Student: The target is the aminoacyl carrier protein from Agrobacterium fabrum: MNATIREILAKFGQLPTPVDTIADEADLYAAGLSSFASVQLMLGIEEAFDIEFPDNLLNRKSFASIKAIEDTVKLILDGKEAA

The starting minibinder is: SKKKLEKLKKKLLKDFLKTAEEEKKLGPKAKEIAISATKQFIDYINMPGVTEKMVRALYLLLTEEMMVKVKENQ

The predicted pose of the binder on its target:
Amino acid sequence: MNATIREILAKFGQLPTPVDTIADEADLYAAGLSSFASVQLMLGIEEAFDIEFPDNLLNRKSFASIKAIEDTVKLILDGKEAA
Amino acid sequence: SKKKLEKLKKKLLKDFLKTAEEEKKLGPKAKEIAISATKQFIDYINMPGVTEKMVRALYLLLTEEMMVKVKENQ
């Protein structure tokens, strides 16, 4: 999961620093993540994990760090599995 | 559908502009931030190939970004 998220972030995040230098809990907005890049990141994550972000998880908190993205994806996958 | 997408664009632009007008009242820096965010939203939703999910996602994320930037510059 972590490696897949990092690959998508490298592709779409438009960050000025290499993703492998970014800690899991580091603030991605402070690192340069824009709202436009966040939409592209969301679409890439949806495809990679076969999920759909609900509107209530389309917020800055969900994309604030690699760890936050992982937690959000796990939350969505757990809701999908419970069905 | 194209009709559903255009309805969504109009609704979310209206909601975005309402928020942007409130942020502009907070000062000249807030006004600049809100104008820039508004232009970005309009440009994005008018791009070919944009989907309902992309419009909703940008609306939610850009609205929050605008408000955070305004707060940081107060």

Every structure and binding effect discussed here is predicted by computation, not measured.

The first step makes K53N, L61Y and V68Q in the binder. What happens?

Tutor: Binder K53 lies against target M42 and F53, forms a salt bridge with E46 and hydrogen-bonds to the F53 backbone. Binder L61 sits among target S38, L58, N59 and F63, its backbone hydrogen-bonded to S35, while V68 grazes target R60. The variant is a far poorer predicted binder, so the starting design stays. It has no reliable placement on the target, perhaps because a charge pair disappears and a hydroxyl enters a largely nonpolar pocket.

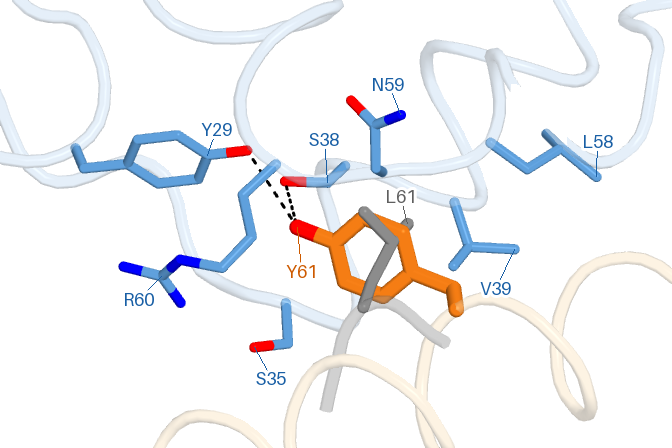
L61Y near target S35, S38 and L58, with the old side chain gray, the new one orange and target residues blue. In every panel, a dashed line is a polar contact in that particular model; only those that persist from model to model count as bonds in the text.

Student: What about E6K, K10E and S36D?

Tutor: None of these binder residues, on helices 1 and 2, steadily touches the target. Predicted binding is about the same, and the mutations are not kept. The replacements also stay out of contact, although binder E65 loses its hydrogen bond to the target's S35 backbone.

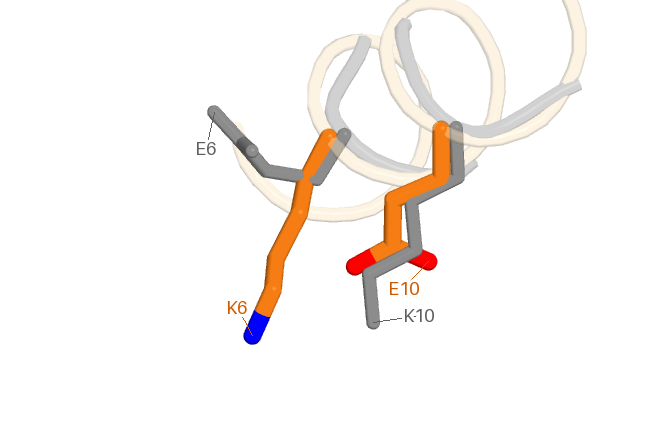
E6K and K10E, with no target residue close enough to draw.

Student: And L61Y with V68E?

Tutor: Binder L61 occupies the pocket by target L58 and F63, and V68 brushes target R60. The predicted loss is large. Again no dependable complex emerges, which casts suspicion on the shared tyrosine without isolating it.

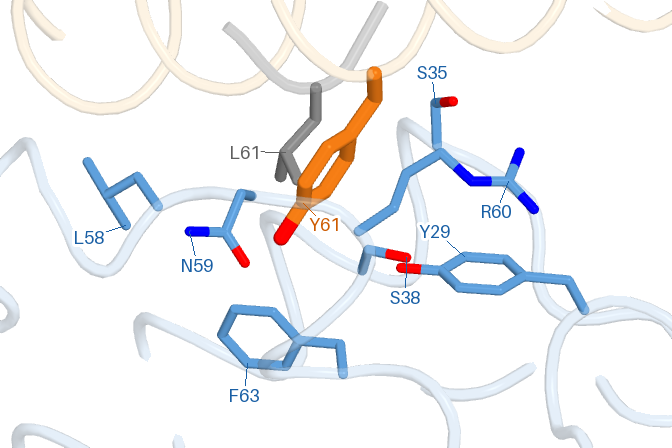
L61Y beside target S38, L58 and F63.

Student: How do K53L, L61N and E65Q fare?

Tutor: Binder K53 pairs with target E46, L61 fills the pocket, and E65 hydrogen-bonds to target S35. The set is computed to be highly unfavorable. The binder's placement is uncertain, but asparagine plausibly suits the pocket poorly, and leucine cannot form a salt bridge.

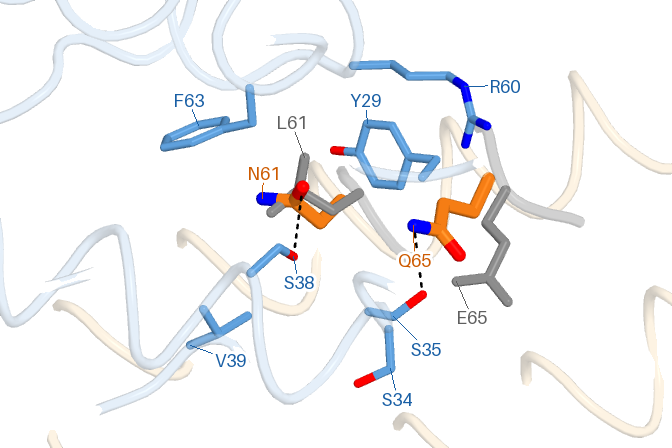
L61N and E65Q near target S35, S38 and F63.

Student: What comes of K2R, L61F and E72A?

Tutor: Of these, only the pocket residue L61 has steady target contacts. This is a better predicted binder and becomes the best design so far. Binder F61 keeps leucine's contacts and adds packing against target S35 and V39, while R2 and A72 remain off the interface. The ring probably fills the pocket more fully, though the other mutations may contribute.

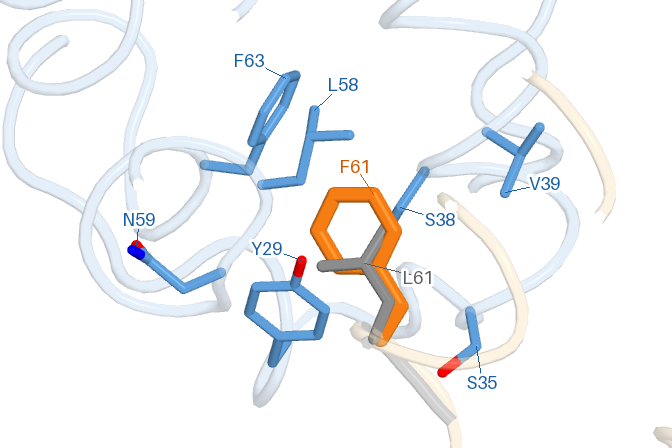
L61F among target S35, V39, L58 and F63.

Student: From that design, what do Y44F, A57T and L62F do?

Tutor: Binder Y44 rests on target F36, A57 on target V39 and M42, and L62 on target S35. Together the mutations are expected to hurt badly. Each replacement keeps its partners, but binder R56 loses its salt bridge to target D55, and K53 its hydrogen bond to target F53, despite new contacts elsewhere. Extra bulk may nudge helix 3 out of position.

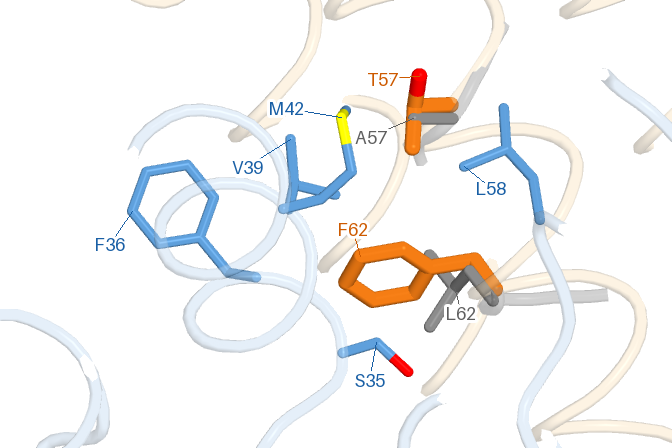
A57T and L62F near target S35, V39 and M42.

Student: What about L60W, E64W and V68Q?

Tutor: Binder L60 touches target D55 and L58. Binder E64 leans on target R60 and hydrogen-bonds to its backbone, with V68 just reaching the same arginine. The result is a much poorer predicted binder. W60 only skims target L58, W64 meets target Y29 and R60 without the hydrogen bond, and Q68 has no steady partner. Binder K53 also trades target E46 for E52, suggesting that the large rings disturb the fit.

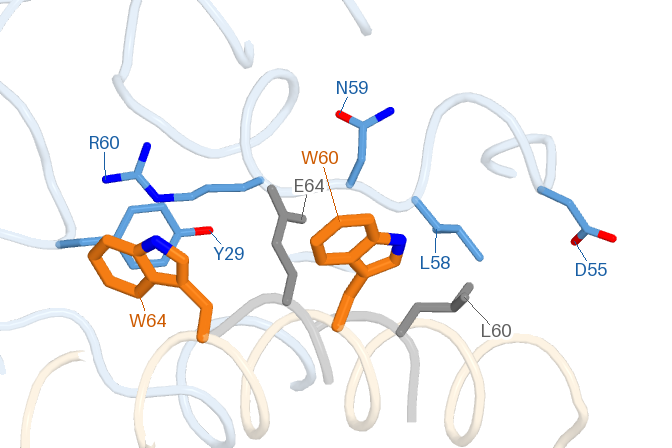
E64W and L60W near target Y29, L58 and R60.

Student: And R56Y with V68A?

Tutor: Binder R56 forms the salt bridge to target D55, and V68 lightly touches target R60. This is a predicted loss. Y56 lies against target D55 and L58, A68 makes no steady contact, and some neighboring packing disappears. A neutral ring probably cannot replace the charge pair.

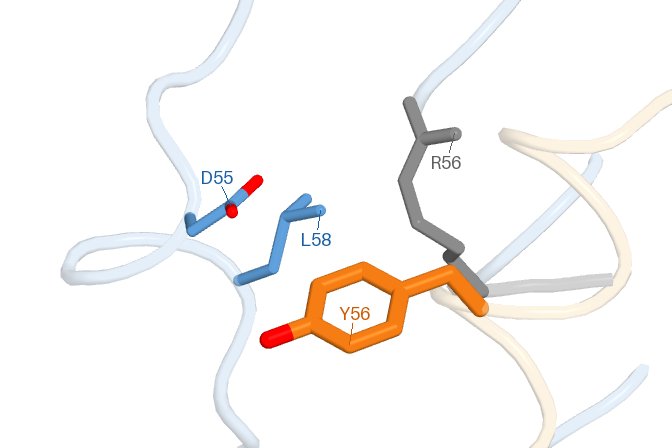
R56Y beside target D55 and L58.

Student: How does K53H with F61Y turn out?

Tutor: Binder K53 engages target M42, E46 and F53, while F61 fills the pocket. The pair is computed to be strongly unfavorable, with no trustworthy bound arrangement. Histidine is shorter than lysine and mostly neutral, and tyrosine's hydroxyl may be costly to bury, so either could be responsible.

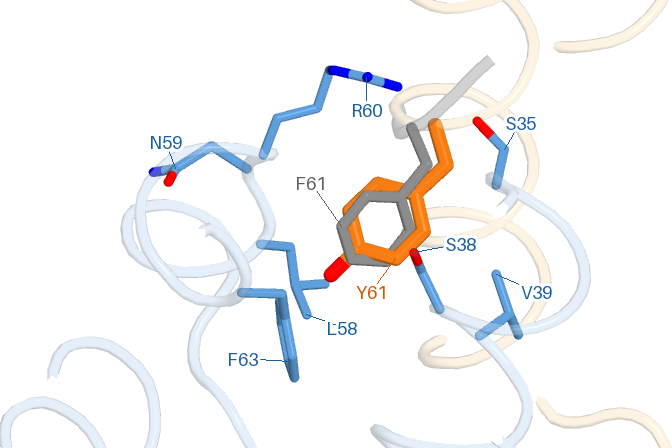
F61Y near target S38, L58 and F63.

Student: What follows from L26K, G27S and M67I?

Tutor: None of these binder residues has a steady target partner. There is a slight predicted gain, making this the best design so far. The new residues also stay off the target, and binder L58 loses contact with target S35, so the contacts do not explain the gain.

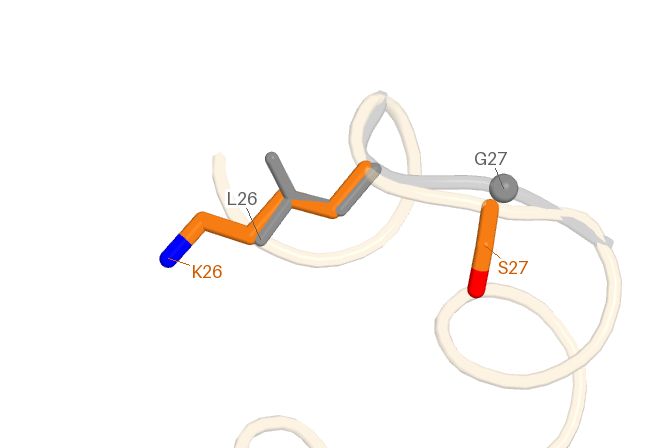
L26K and G27S, with no target residue near enough to show.

Student: What about L58Y with F61L?

Tutor: Binder L58 lies on target F36 and V39, and F61 reaches target S35 and V39 from the pocket. Predicted binding is essentially unchanged, so neither mutation is kept. Y58 adds packing against target S35, while L61 gives up packing against target S35 and V39. A gain and a loss may be cancelling.

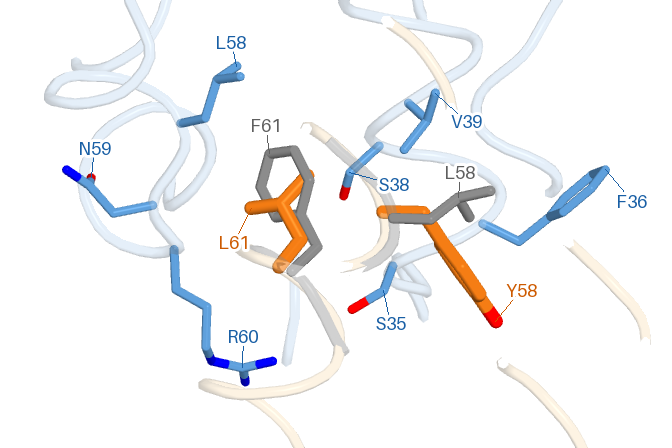
F61L and L58Y near target S35, F36 and V39.

Student: And K4R with L58F?

Tutor: Binder K4 has no steady contact, while binder L58 covers target F36 and V39. The pair is expected to help and is carried into the best design so far. F58 keeps those partners and adds target S35, whereas R4 stays off the interface. Broader packing by the ring is the likelier cause, although this step does not separate the mutations.

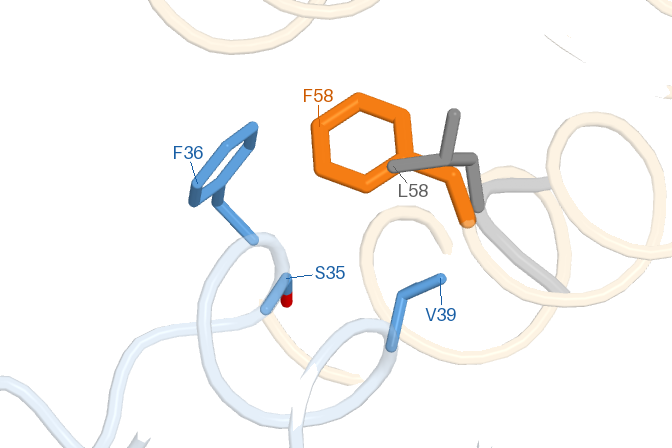
L58F against target S35, F36 and V39.

Student: What happens with K53R, A57Y and F61W?

Tutor: Binder K53 pairs with target E46, A57 nestles against target V39 and M42, and F61 holds the pocket. A large predicted loss follows. R53 adds a salt bridge to target E52, Y57 hydrogen-bonds to target D55, and W61 extends to target M42 and R60. Yet binder R56 and L60 both lose target D55, and L60 also loses target L58. The larger rings may wedge that part of the helix away.

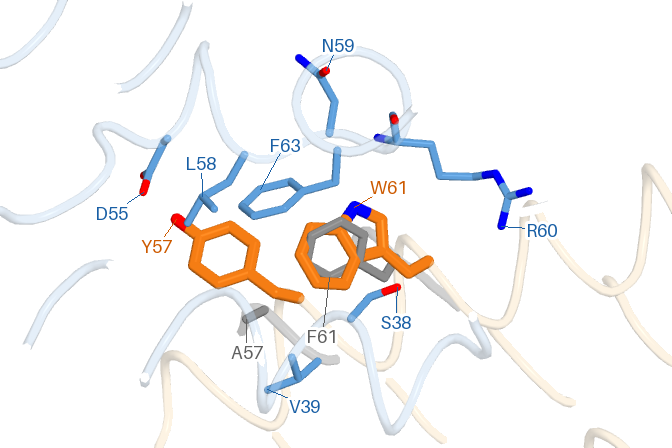
F61W and A57Y near target V39, D55 and L58.

Student: How about R2E, F61L and A72E?

Tutor: Binder R2 and A72 lack steady contacts, while F61 sits in the pocket. This is a poorer predicted binder. L61 no longer packs against target S35 and V39, and binder V68 loses target R60. That fits a preference for phenylalanine, though the added negative charge could also matter.

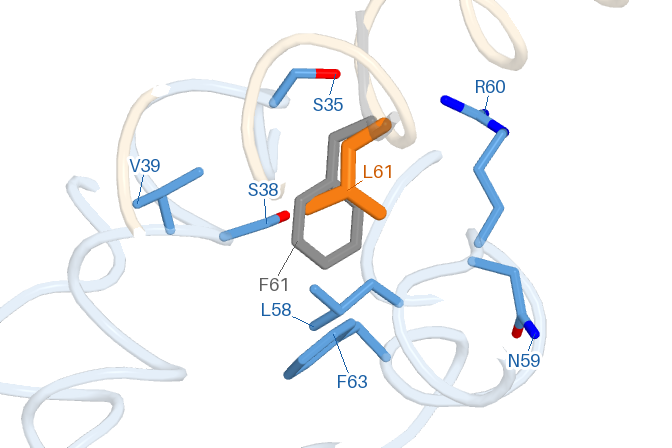
F61L among target S35, V39 and F63.

Student: What do K53V, R56K and A57F give?

Tutor: Binder K53 and R56 pair with target E46 and D55 respectively, and A57 touches target V39 and M42. The combination is expected to hurt greatly. K56 keeps its salt bridge, but V53 retains only target M42. F57 reaches toward target S38, L58 and F63, while binder L60 loses its packing. Crowding and the lost polar contacts at 53 are both plausible causes.

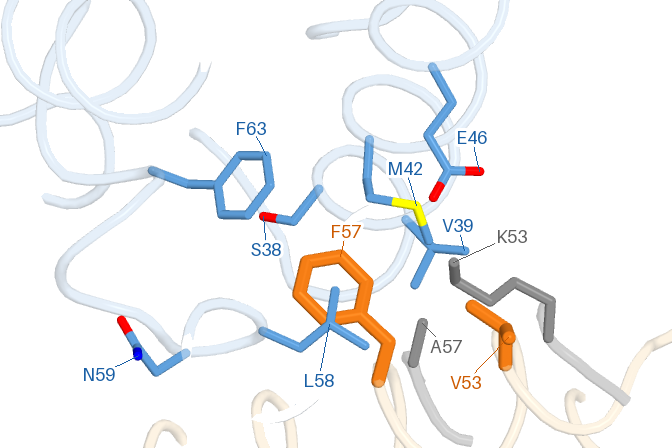
A57F and K53V near target M42, E46 and L58.

Student: And Y44F with M54Q?

Tutor: Binder Y44 contacts target F36, and M54 lies across target V39 and L43. The step is computed to be about neutral and is not kept. Both replacements preserve those contacts, suggesting some tolerance at these positions.

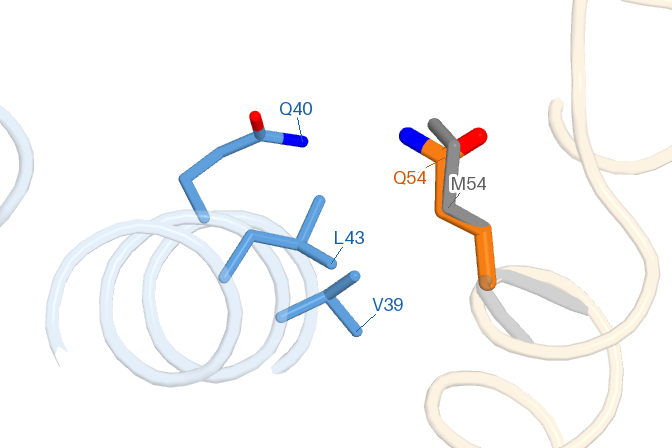
M54Q beside target V39, Q40 and L43.

Student: What about Y44I, M47I and F61T?

Tutor: Binder Y44 and the loop residue M47 both touch target F36, and F61 fills the pocket. The variant is a far poorer predicted binder. It cannot be placed with confidence, possibly because small, polar threonine leaves the pocket underfilled, though the isoleucines may share the blame.

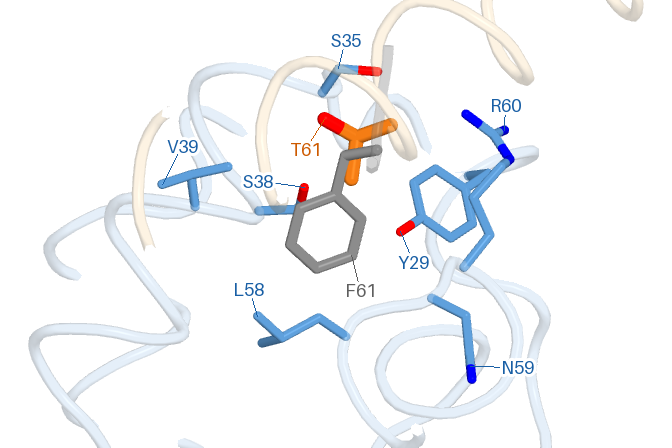
F61T near target S35, S38 and L58.

Student: How do F61L, E65D and A72E fare?

Tutor: Binder F61 and E65 both hydrogen-bond to target S35, F61 through its backbone, and A72 has no steady partner. The set is computed to be unfavorable. L61 stays in the pocket but loses target S35 and V39, while D65 switches to a salt bridge with target R60. The looser hold on S35 may explain the loss.

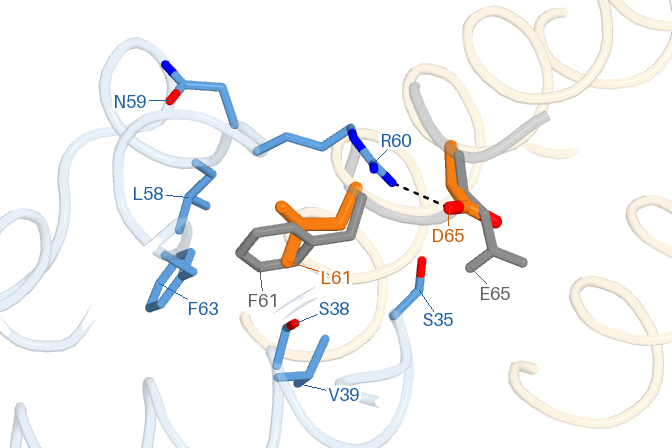
F61L and E65D near target S35, V39 and R60.

Student: Which design is best overall?

Tutor: It carries K2R, K4R, L26K, G27S, L58F, L61F, M67I and E72A, and is a far better predicted binder than the start, with a confidently modelled interface: SRKRLEKLKKKLLKDFLKTAEEEKKKSPKAKEIAISATKQFIDYINMPGVTEKMVRAFYLFLTEEMIVKVKANQ

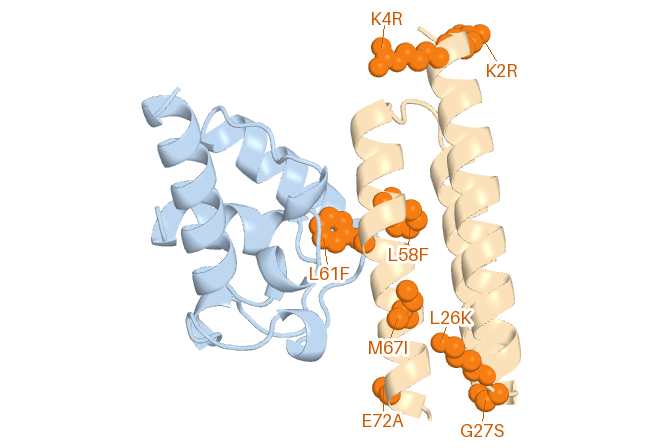
The final complex, with the target pale blue, the binder pale orange and side chains that differ from the start as orange spheres.

Student: What does this target want from a binder?

Tutor: The predictions favor an interface carried by binder helix 3, although every step combines mutations, so individual preferences are inferences. At its center, they favor phenylalanine at 61, in the pocket lined by target S38, V39, L58, N59 and F63, and phenylalanine at 58, over target S35, F36 and V39. Beside these belong a small alanine at 57 and leucine at 60.

Around that core, they favor positive side chains at binder 53 and 56, facing target E46 and D55, and glutamates at 64 and 65, hydrogen-bonding to the target's R60 backbone and S35. Binder Y44, M47 and M54 add packing, with apparent room for variation at 44 and 54.

They disfavor designs with tyrosine, tryptophan or a small polar residue at 61, extra bulk at 57, tryptophans at 60 and 64, or no positive charge at 53 or 56. New contacts from a bigger side chain are not expected to help when they cost the neighboring salt bridges and packing.